# Mutating a nanobody against bacterial phosphoglycolate phosphatase

Target, bacterial phosphoglycolate phosphatase: MDIRGVIFDLDGTLLDTLEDLADAANASLAHFGFPGHATNAYRYFVGEGLSILIERILPEKNRSQAEITSCMDIFLQVYGKKWDVKSKPYAGILEMLQQLQDVGLQLGILSNKPHAFTQLCVQRYFPTNTFAFIYGQREGTPKKPDPAGALEIAALMKLQPHEIVYVGDTATDMQTGNKAGMFTLGVLWGFRDRQELEINKANKIISHPSEIFTHVNRNR

Starting nanobody (numbered sequentially, not by an antibody scheme): DVQLVESGGGLVQAGGSLRLSCAASGFTISSYNMYWGRQAPGKGREWVSGIAKRGGLKAYASSVKGRFTISRDNAKNTLYLQMNNLKPEDTALYYCAREEGGWMRPFDYWGQGTQVTVSS

Structure prediction before any mutation:
């Protein structure tokens, strides 16, 4: 039927945050004397929330709850100061968002990034009022791939899931949108590759932000 | 009843400092993520600084990093914002907020605010 809303992931979909996340994570590892990782490896660590990111980067023998918590605290101190150093929207994103707004679509964000940083990133990098609903990870709500956050945004938009396109760059995003009953667009400019998106049953895979507008504007 | 009461605003010259306070009642501030926002005349609300219920995370908007410091005093159930090197563009109504789950950002619980005016 008609598409009337779009929900986006943030990291790896709207914003290229890879380097700032990697820098903060490597700083936290260095604080404890652990080896860091190449920046590109973080493409595969990010997307399932902060605690999982920290667990994944720690040496396999140093993954106790206390060690995860300690490393996470240092990560948050560093990222809290340096979340906006190298981050930027991907090419074409701002133009695409304007096109969607011009045709009256409601836009939302659902991220496993901590809610405060999600709010800060959106405020910093996008025009005021671009997004009607902006959710990062909040206490008391399940993380993606649980569809609860996506369904909550759908209810706030007063839309049925089939009226909403879910746009993301990872397996987690495809799983979230599919479980929510939304049309899933997997994007190739983000963190993960085509094979991951295909295995996770993206309804369509696109290589440029302008294709989002083409999809939602088809005869509707 | 949940209540947030801001104080400490006023008129200050550019380069000066103010400390804002937010007295909370009806709940324990250490049990919630808390933040400061502001609204300048003719502009939308801006998220300024937040502190997680676990005391390790503090976050700042780019426009205030290095100048503002958020803190809380659990014994007084009070949130603070230390504002240094104030600029005319910091002129706004400042309000504290308790983060709520399940709603859009403007639906968090907010106080009435305290006015900060920074003159040249």
């Amino acid at each position: 039927m008609d598409i009337r809303g779009v929900i986006f992931d943030l990291d790896g979909t709207l914003l290229d945050t890879l380097e700032d996340l990697a820098d903060a994570a490597n700083a936290s590892l260095a604080h404890f004397g652990f080896p860091g990782h190449a920046t590109n490896a973080y493409r595969y660590f990010v997307g399932e929330g902060l605690s999982i990111l920290i667990e994944r980067i720690l040496p396999e023998k140093n993954r106790s709850q206390a060690e995860i918590t300690s490393c996470m605290d240092i990560f948050l101190q560093v990222y809290g100061k340096k979340w906006d150093v190298k981050s930027k929207p991907y090419a074409g994103i701002l133009e695409m968002l304007q096109q969607l707004q011009d045709v009256g679509l409601q836009l939302g964000i659902l991220s496993n990034k901590p809610h405060a940083f999600t709010q800060l990133c959106v405020q910093r990098y996008f025009p005021t009022n671009t997004f009607a609903f902006i959710y990062g990870q909040r206490e008391g709500t399940p993380k993606k791939p649980d569809p609860a956050g996506a369904l909550e945004i759908a209810a706030l938009m007063k839309l049925q899931p089939h009226e909403i396109v879910y746009v993301g760059d990872t397996a987690t995003d495809m799983q979230t949108g599919n479980k929510a009953g939304m049309f899933t667009l997997g994007v190739l400019w983000g963190f993960r590759d085509r094979q991951e998106l295909e295995i996770n049953k993206a309804n369509k895979i696109i290589s440029h932000p302008s294709e989002i507008f083409t999809h939602v504007n088809r005869n509707r | 009843d949940v209540q947030l009461v801001e104080s400490g605003g006023g008129l200050v010259q550019a380069g000066g400092s103010l400390r804002l306070s937010c007295a909370a009642s009806g709940f324990t501030i250490s049990s919630y993520n808390m933040y400061w926002g502001r609204q300048a005349p003719g502009k939308g609300r801006e998220w300024v600084s937040g502190i997680a219920k676990r005391g390790g995370l503090k976050a700042y908007a780019s426009s205030v990093k290095g100048r503002f410091t958020i803190s809380r005093d659990n014994a007084k159930n009070t949130l603070y914002l230390q504002m240094n090197n104030l600029k005319p563009e910091d002129t706004a109504l400042y309000y504290c907020a308790r983060e709520e789950g399940g709603w859009m950002r403007p639906f968090d619980y907010w106080g009435q605010g305290t006015q900060v005016t920074v003159s040249s």

All structures and binding effects described here are computed predictions, not measurements.

## Variant 1: L57G

L57G, in the binder's CDR2 loop, is predicted to impair binding severely. In the starting design, Leu57 rests against the target's helical residues Leu76 and Phe117; with glycine, no reliable binding pose emerges. Removing the side chain probably leaves this hydrophobic patch uncovered.

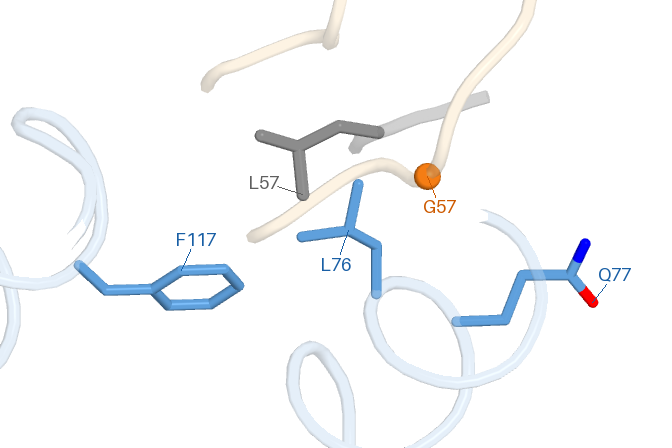
L57G beside target Leu76, Gln77 and Phe117, with the old side chain in gray, the new in orange and target residues in blue. In every panel, a dashed line is a polar contact in that particular model; the text goes by what most predictions agree on, which may be fewer bonds.

## Variant 2: L57K

L57K ranks far worse than the starting design, which remains the current lead. Again the complex cannot be modelled with confidence. Lysine has ample length but brings a charge toward target Leu76 and Phe117, suggesting that this site needs nonpolar bulk.

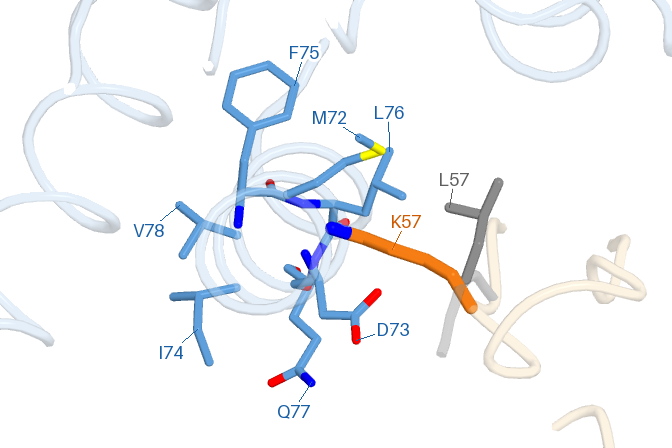
L57K laid onto the earlier design's pose, beside target residues Met72 through Val78.

## Variant 3: M104G

M104G, in CDR3, is predicted to improve binding and is carried forward. Neither methionine nor glycine holds a steady contact with the target, but the binder's neighboring Trp103 gains packing against target Ala148. The benefit may be indirect, with glycine's flexibility letting the loop seat its tryptophan better.

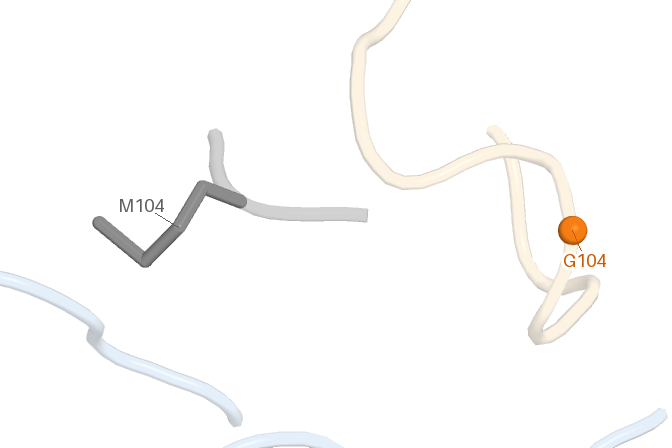
M104G with the old binder laid onto the new pose and no target residue near enough to draw.

## Variant 4: K53D and K58Q

Together, the CDR2 mutations K53D and K58Q rank worse than the current lead. Binder Lys53 had packed against target Glu139 and formed a salt bridge with it, while Lys58 only grazed target Gly80. The variant has no dependable pose. Repulsion between Asp53 and Glu139 is a plausible cause, though the two mutations are not tested separately.

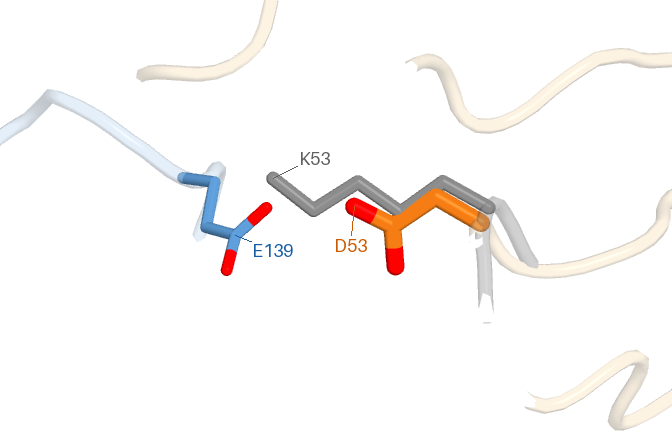
K53D laid onto the earlier design's pose, next to target Glu139.

## Variant 5: R54L

The CDR2 mutation R54L is predicted to impair binding and is dropped. Neither the arginine in the current lead nor the replacement leucine touches the target consistently, so the contacts do not explain this result.

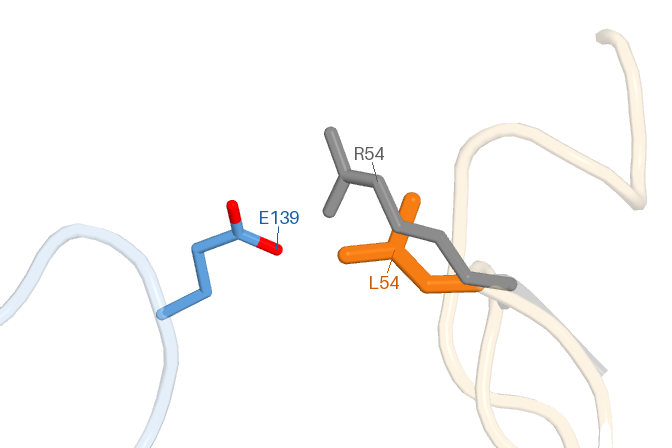
R54L shown with target Glu139.

## Variant 6: A52M and G55A

With A52M and G55A in CDR2, the design ranks better and becomes the current lead. Neither original residue had a stable contact. Now Met52 reaches target Phe117, Ala55 brushes target Asp73, and the binder's Arg54 gains a hydrogen bond to the backbone of target Thr69.

Methionine's flexible, nonpolar side chain suits an aromatic neighbor, while alanine in place of glycine may steady the loop. Either or both could account for the gain.

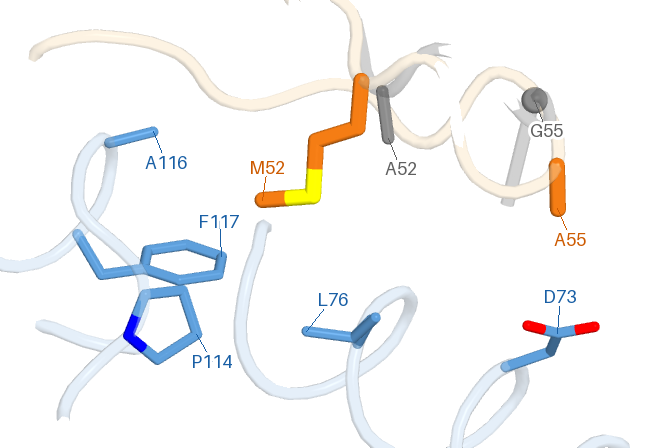
A52M and G55A among target Asp73, Leu76, Pro114, Ala116 and Phe117.

## Variant 7: R54K and E100N

Combining R54K with the CDR3 mutation E100N is predicted to impair binding greatly. In the current lead, Arg54 bonds to the target's Thr69 backbone, lies against Met72 and forms a salt bridge with Asp73. Binder Glu100 makes a backbone hydrogen bond with target Arg138.

The variant yields no trustworthy pose. Lysine keeps the charge but lacks arginine's reach and broad hydrogen-bonding group, which may matter here, although E100N could also be responsible.

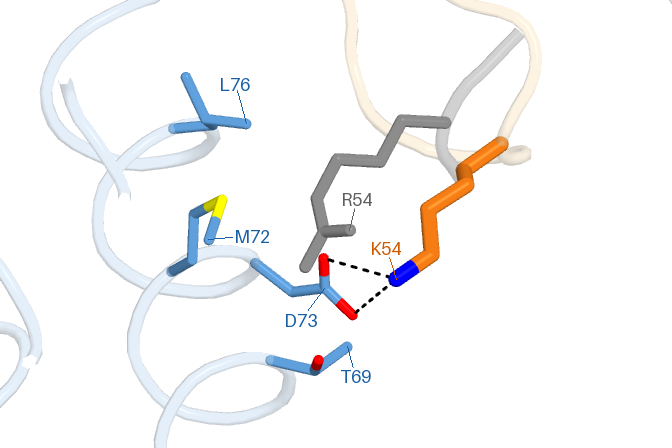
R54K beside target Thr69, Met72, Asp73 and Leu76.

## Variant 8: M52F and G102D

M52F in CDR2 plus G102D in CDR3 ranks far worse. Phe52 meets target Ala116, whereas methionine met Phe117. Asp102 loses the backbone hydrogen bond that glycine made with target Thr141, and the binder's framework Trp47 loses its packing with target Gln119. This variant alone cannot tell us which mutation does the damage.

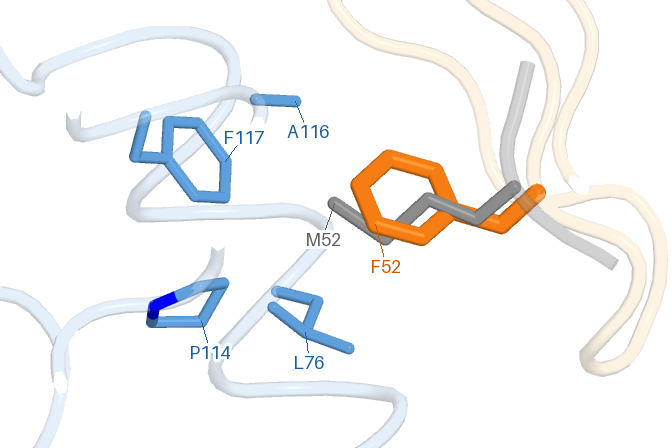
M52F with target Leu76, Pro114, Ala116 and Phe117.

## Variant 9: M52F

On its own, M52F ranks about level with the current lead, which keeps Met52. The ring contacts both Ala116 and Phe117 on the target, and binder Trp103 picks up target Gly149. Position 52 appears to accept either large hydrophobic residue. By inference, the previous drop comes from G102D, alone or in combination with Phe52.

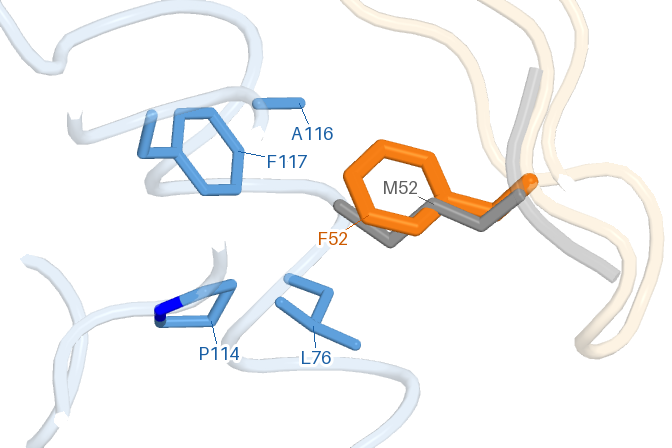
M52F near target Leu76, Pro114, Ala116 and Phe117.

## Variant 10: R54D

R54D is predicted to impair binding sharply. Aspartate retains none of arginine's contacts with target Thr69, Met72 and Asp73, and binder Met52 also comes away from target Phe117. A short, negative side chain is probably a poor partner for Asp73, and the disturbance seems to spread along CDR2.

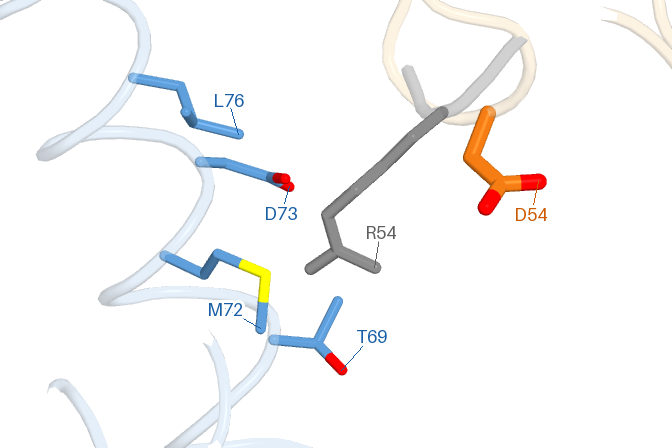
R54D beside target Thr69, Met72, Asp73 and Leu76.

## Variant 11: G102A and W103D

The CDR3 pair G102A and W103D ranks worse. Trp103 had covered the target's helical Ala148, Leu151 and Glu152, whereas Asp103 finds no lasting partner. Ala102 leans on target Thr141 in place of glycine's hydrogen bond. Elsewhere, binder Ala59 loses target Phe117, and binder Glu100 loses its bond to target Arg138.

Trading a broad ring for a small acid near Glu152 looks costly, but its effect cannot be separated from that of G102A.

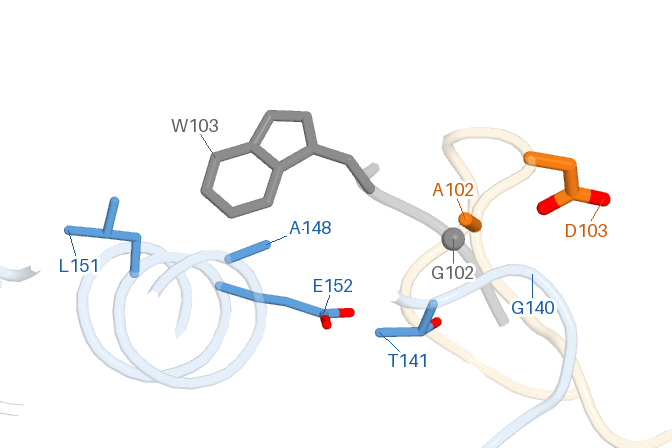
G102A and W103D with target Gly140, Thr141, Ala148, Leu151 and Glu152.

## Variant 12: G101D and F107M

Introducing G101D and F107M into CDR3 is predicted to impair binding heavily. Gly101 had skimmed target Arg138, Glu139 and Thr141; Asp101 skims only Arg138. Met107 fails to keep phenylalanine's packing against target Leu156.

The binder's Glu46, Arg54 and Pro106 also lose contacts with target Gln123, Thr69 and Tyr135, respectively, although binder Lys65 gains packing with target Lys81. Such scattered changes suggest that the whole binder shifts, through either mutation or both.

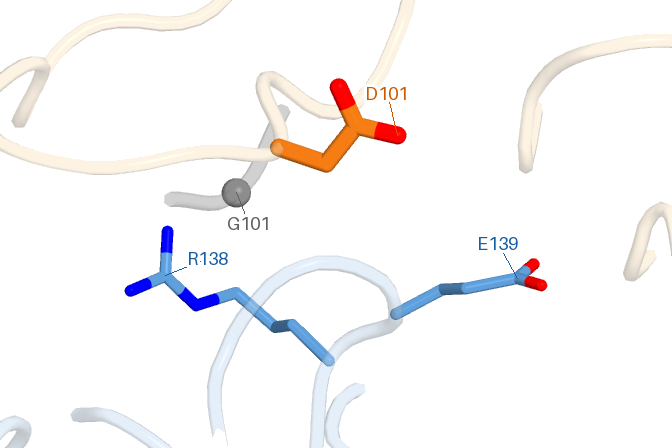
G101D next to target Arg138 and Glu139.

## Variant 13: P106F

P106F, in CDR3, ranks worse than the current lead. Proline sits against target Leu156 and makes a backbone hydrogen bond to Tyr135 in a target strand. Phenylalanine gives up both for glancing contact with target Gln119 and Arg138. Proline's rigid ring probably holds the backbone in a shape that fits the strand.

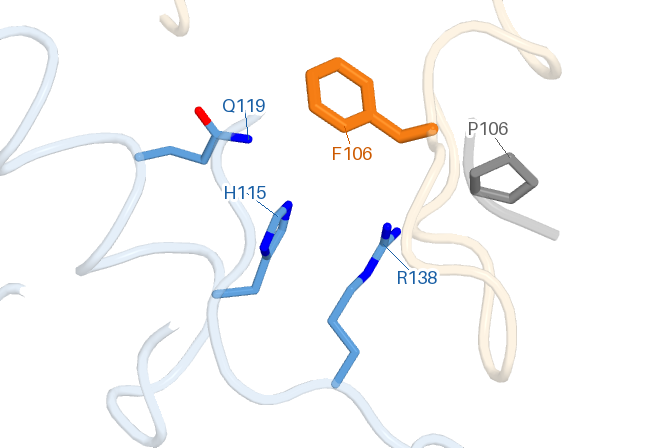
P106F with the old binder laid onto the new pose, near target His115, Gln119 and Arg138.

## Variant 14: G102K

G102K leaves predicted binding essentially unchanged, and Gly102 stays. Lysine touches target Thr141 only lightly, without glycine's backbone hydrogen bond, so that bond appears dispensable. The trouble in variant 8 may therefore lie with aspartate itself, perhaps its negative charge, more than with the loss of glycine.

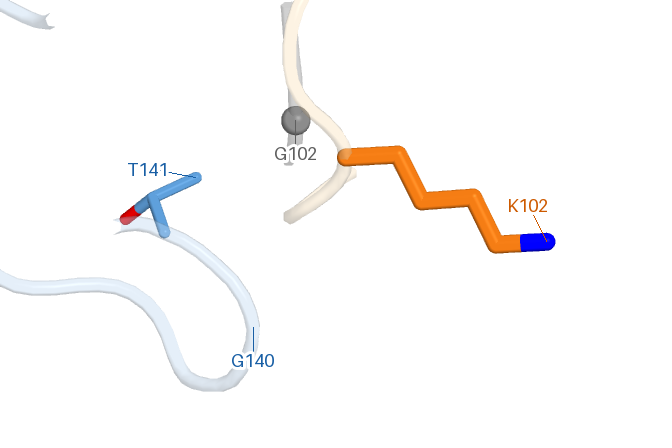
G102K beside target Gly140 and Thr141.

## Variant 15: L57I

L57I, in CDR2, is predicted to improve binding greatly and joins the current lead. By this stage Leu57 lies against target Leu76 and Gln77, and isoleucine keeps the same partners. Binder Glu100 even loses its backbone bond to target Arg138, so the contacts do not explain the gain. Isoleucine branches closer to the backbone and may fit the helix more snugly while preserving nonpolar bulk.

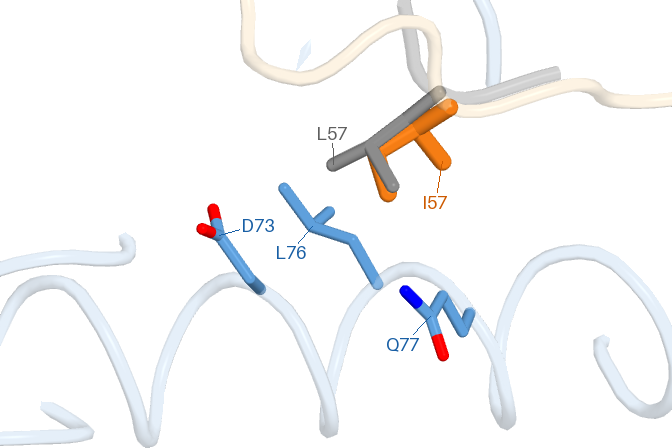
L57I with target Asp73, Leu76 and Gln77.

## Variant 16: K53Y and R54H

The CDR2 combination of K53Y and R54H ranks far worse. Lys53 and Arg54 had formed salt bridges with target Glu139 and Asp73, respectively, and the variant cannot be placed confidently. Tyrosine is neutral and histidine mostly so, making lost charge pairing a likely cause, though each mutation's share is unknown.

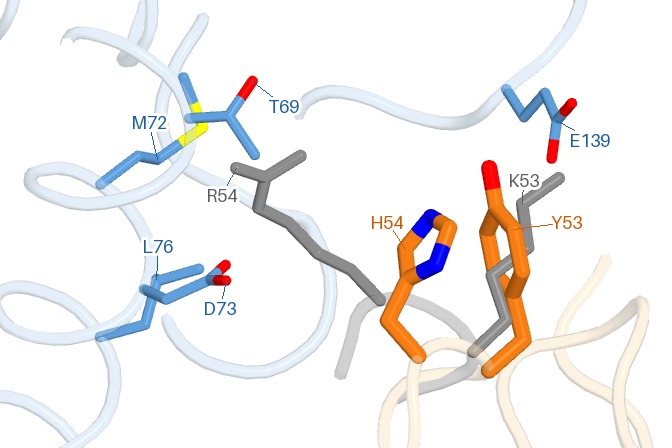
K53Y and R54H laid onto the earlier design's pose, with target Thr69, Met72, Asp73, Leu76 and Glu139.

## The final design: A52M, G55A, L57I and M104G

Variant 15 is the best overall. It ranks far better than the start, and its interface is predicted with confidence.

Final sequence: DVQLVESGGGLVQAGGSLRLSCAASGFTISSYNMYWGRQAPGKGREWVSGIMKRAGIKAYASSVKGRFTISRDNAKNTLYLQMNNLKPEDTALYYCAREEGGWGRPFDYWGQGTQVTVSS

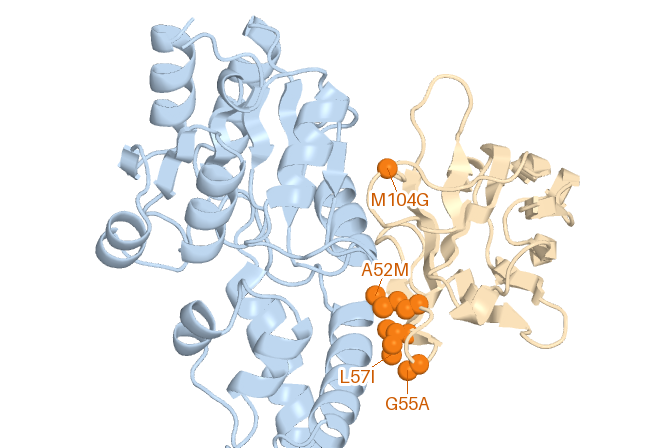
The final complex, with the target in pale blue, the binder in pale orange and side chains that differ from the start as orange spheres.

## What this target wants from a binder

In CDR2, the predictions favor nonpolar packing alongside positive charge. Isoleucine is the best residue tried at 57, against target Leu76 and Gln77, while methionine or phenylalanine at 52 covers target Phe117. Lys53 and Arg54 pair with the target's Glu139 and Asp73. Ala55 is supported only in company with a large residue at 52.

In CDR3, they favor glycine at 104, Trp103 against target Leu151 and Glu152, and Pro106 and Phe107 against target Leu156. Position 102 tolerates lysine as well as glycine.

Several untested positions also carry the modelled interface. Binder Glu46 and Trp47 meet the target helix around Gln123, Ala59 and Glu99 touch target Phe117 and His115, and Tyr60, Ser62 and Lys65 make polar contacts along target Lys81 to Asp84.

The predictions argue against glycine or lysine at 57, leucine or aspartate at 54, and phenylalanine at 106. New aspartates at 53, 101, 102 and 103 also look unfavorable, although each appears only alongside another mutation.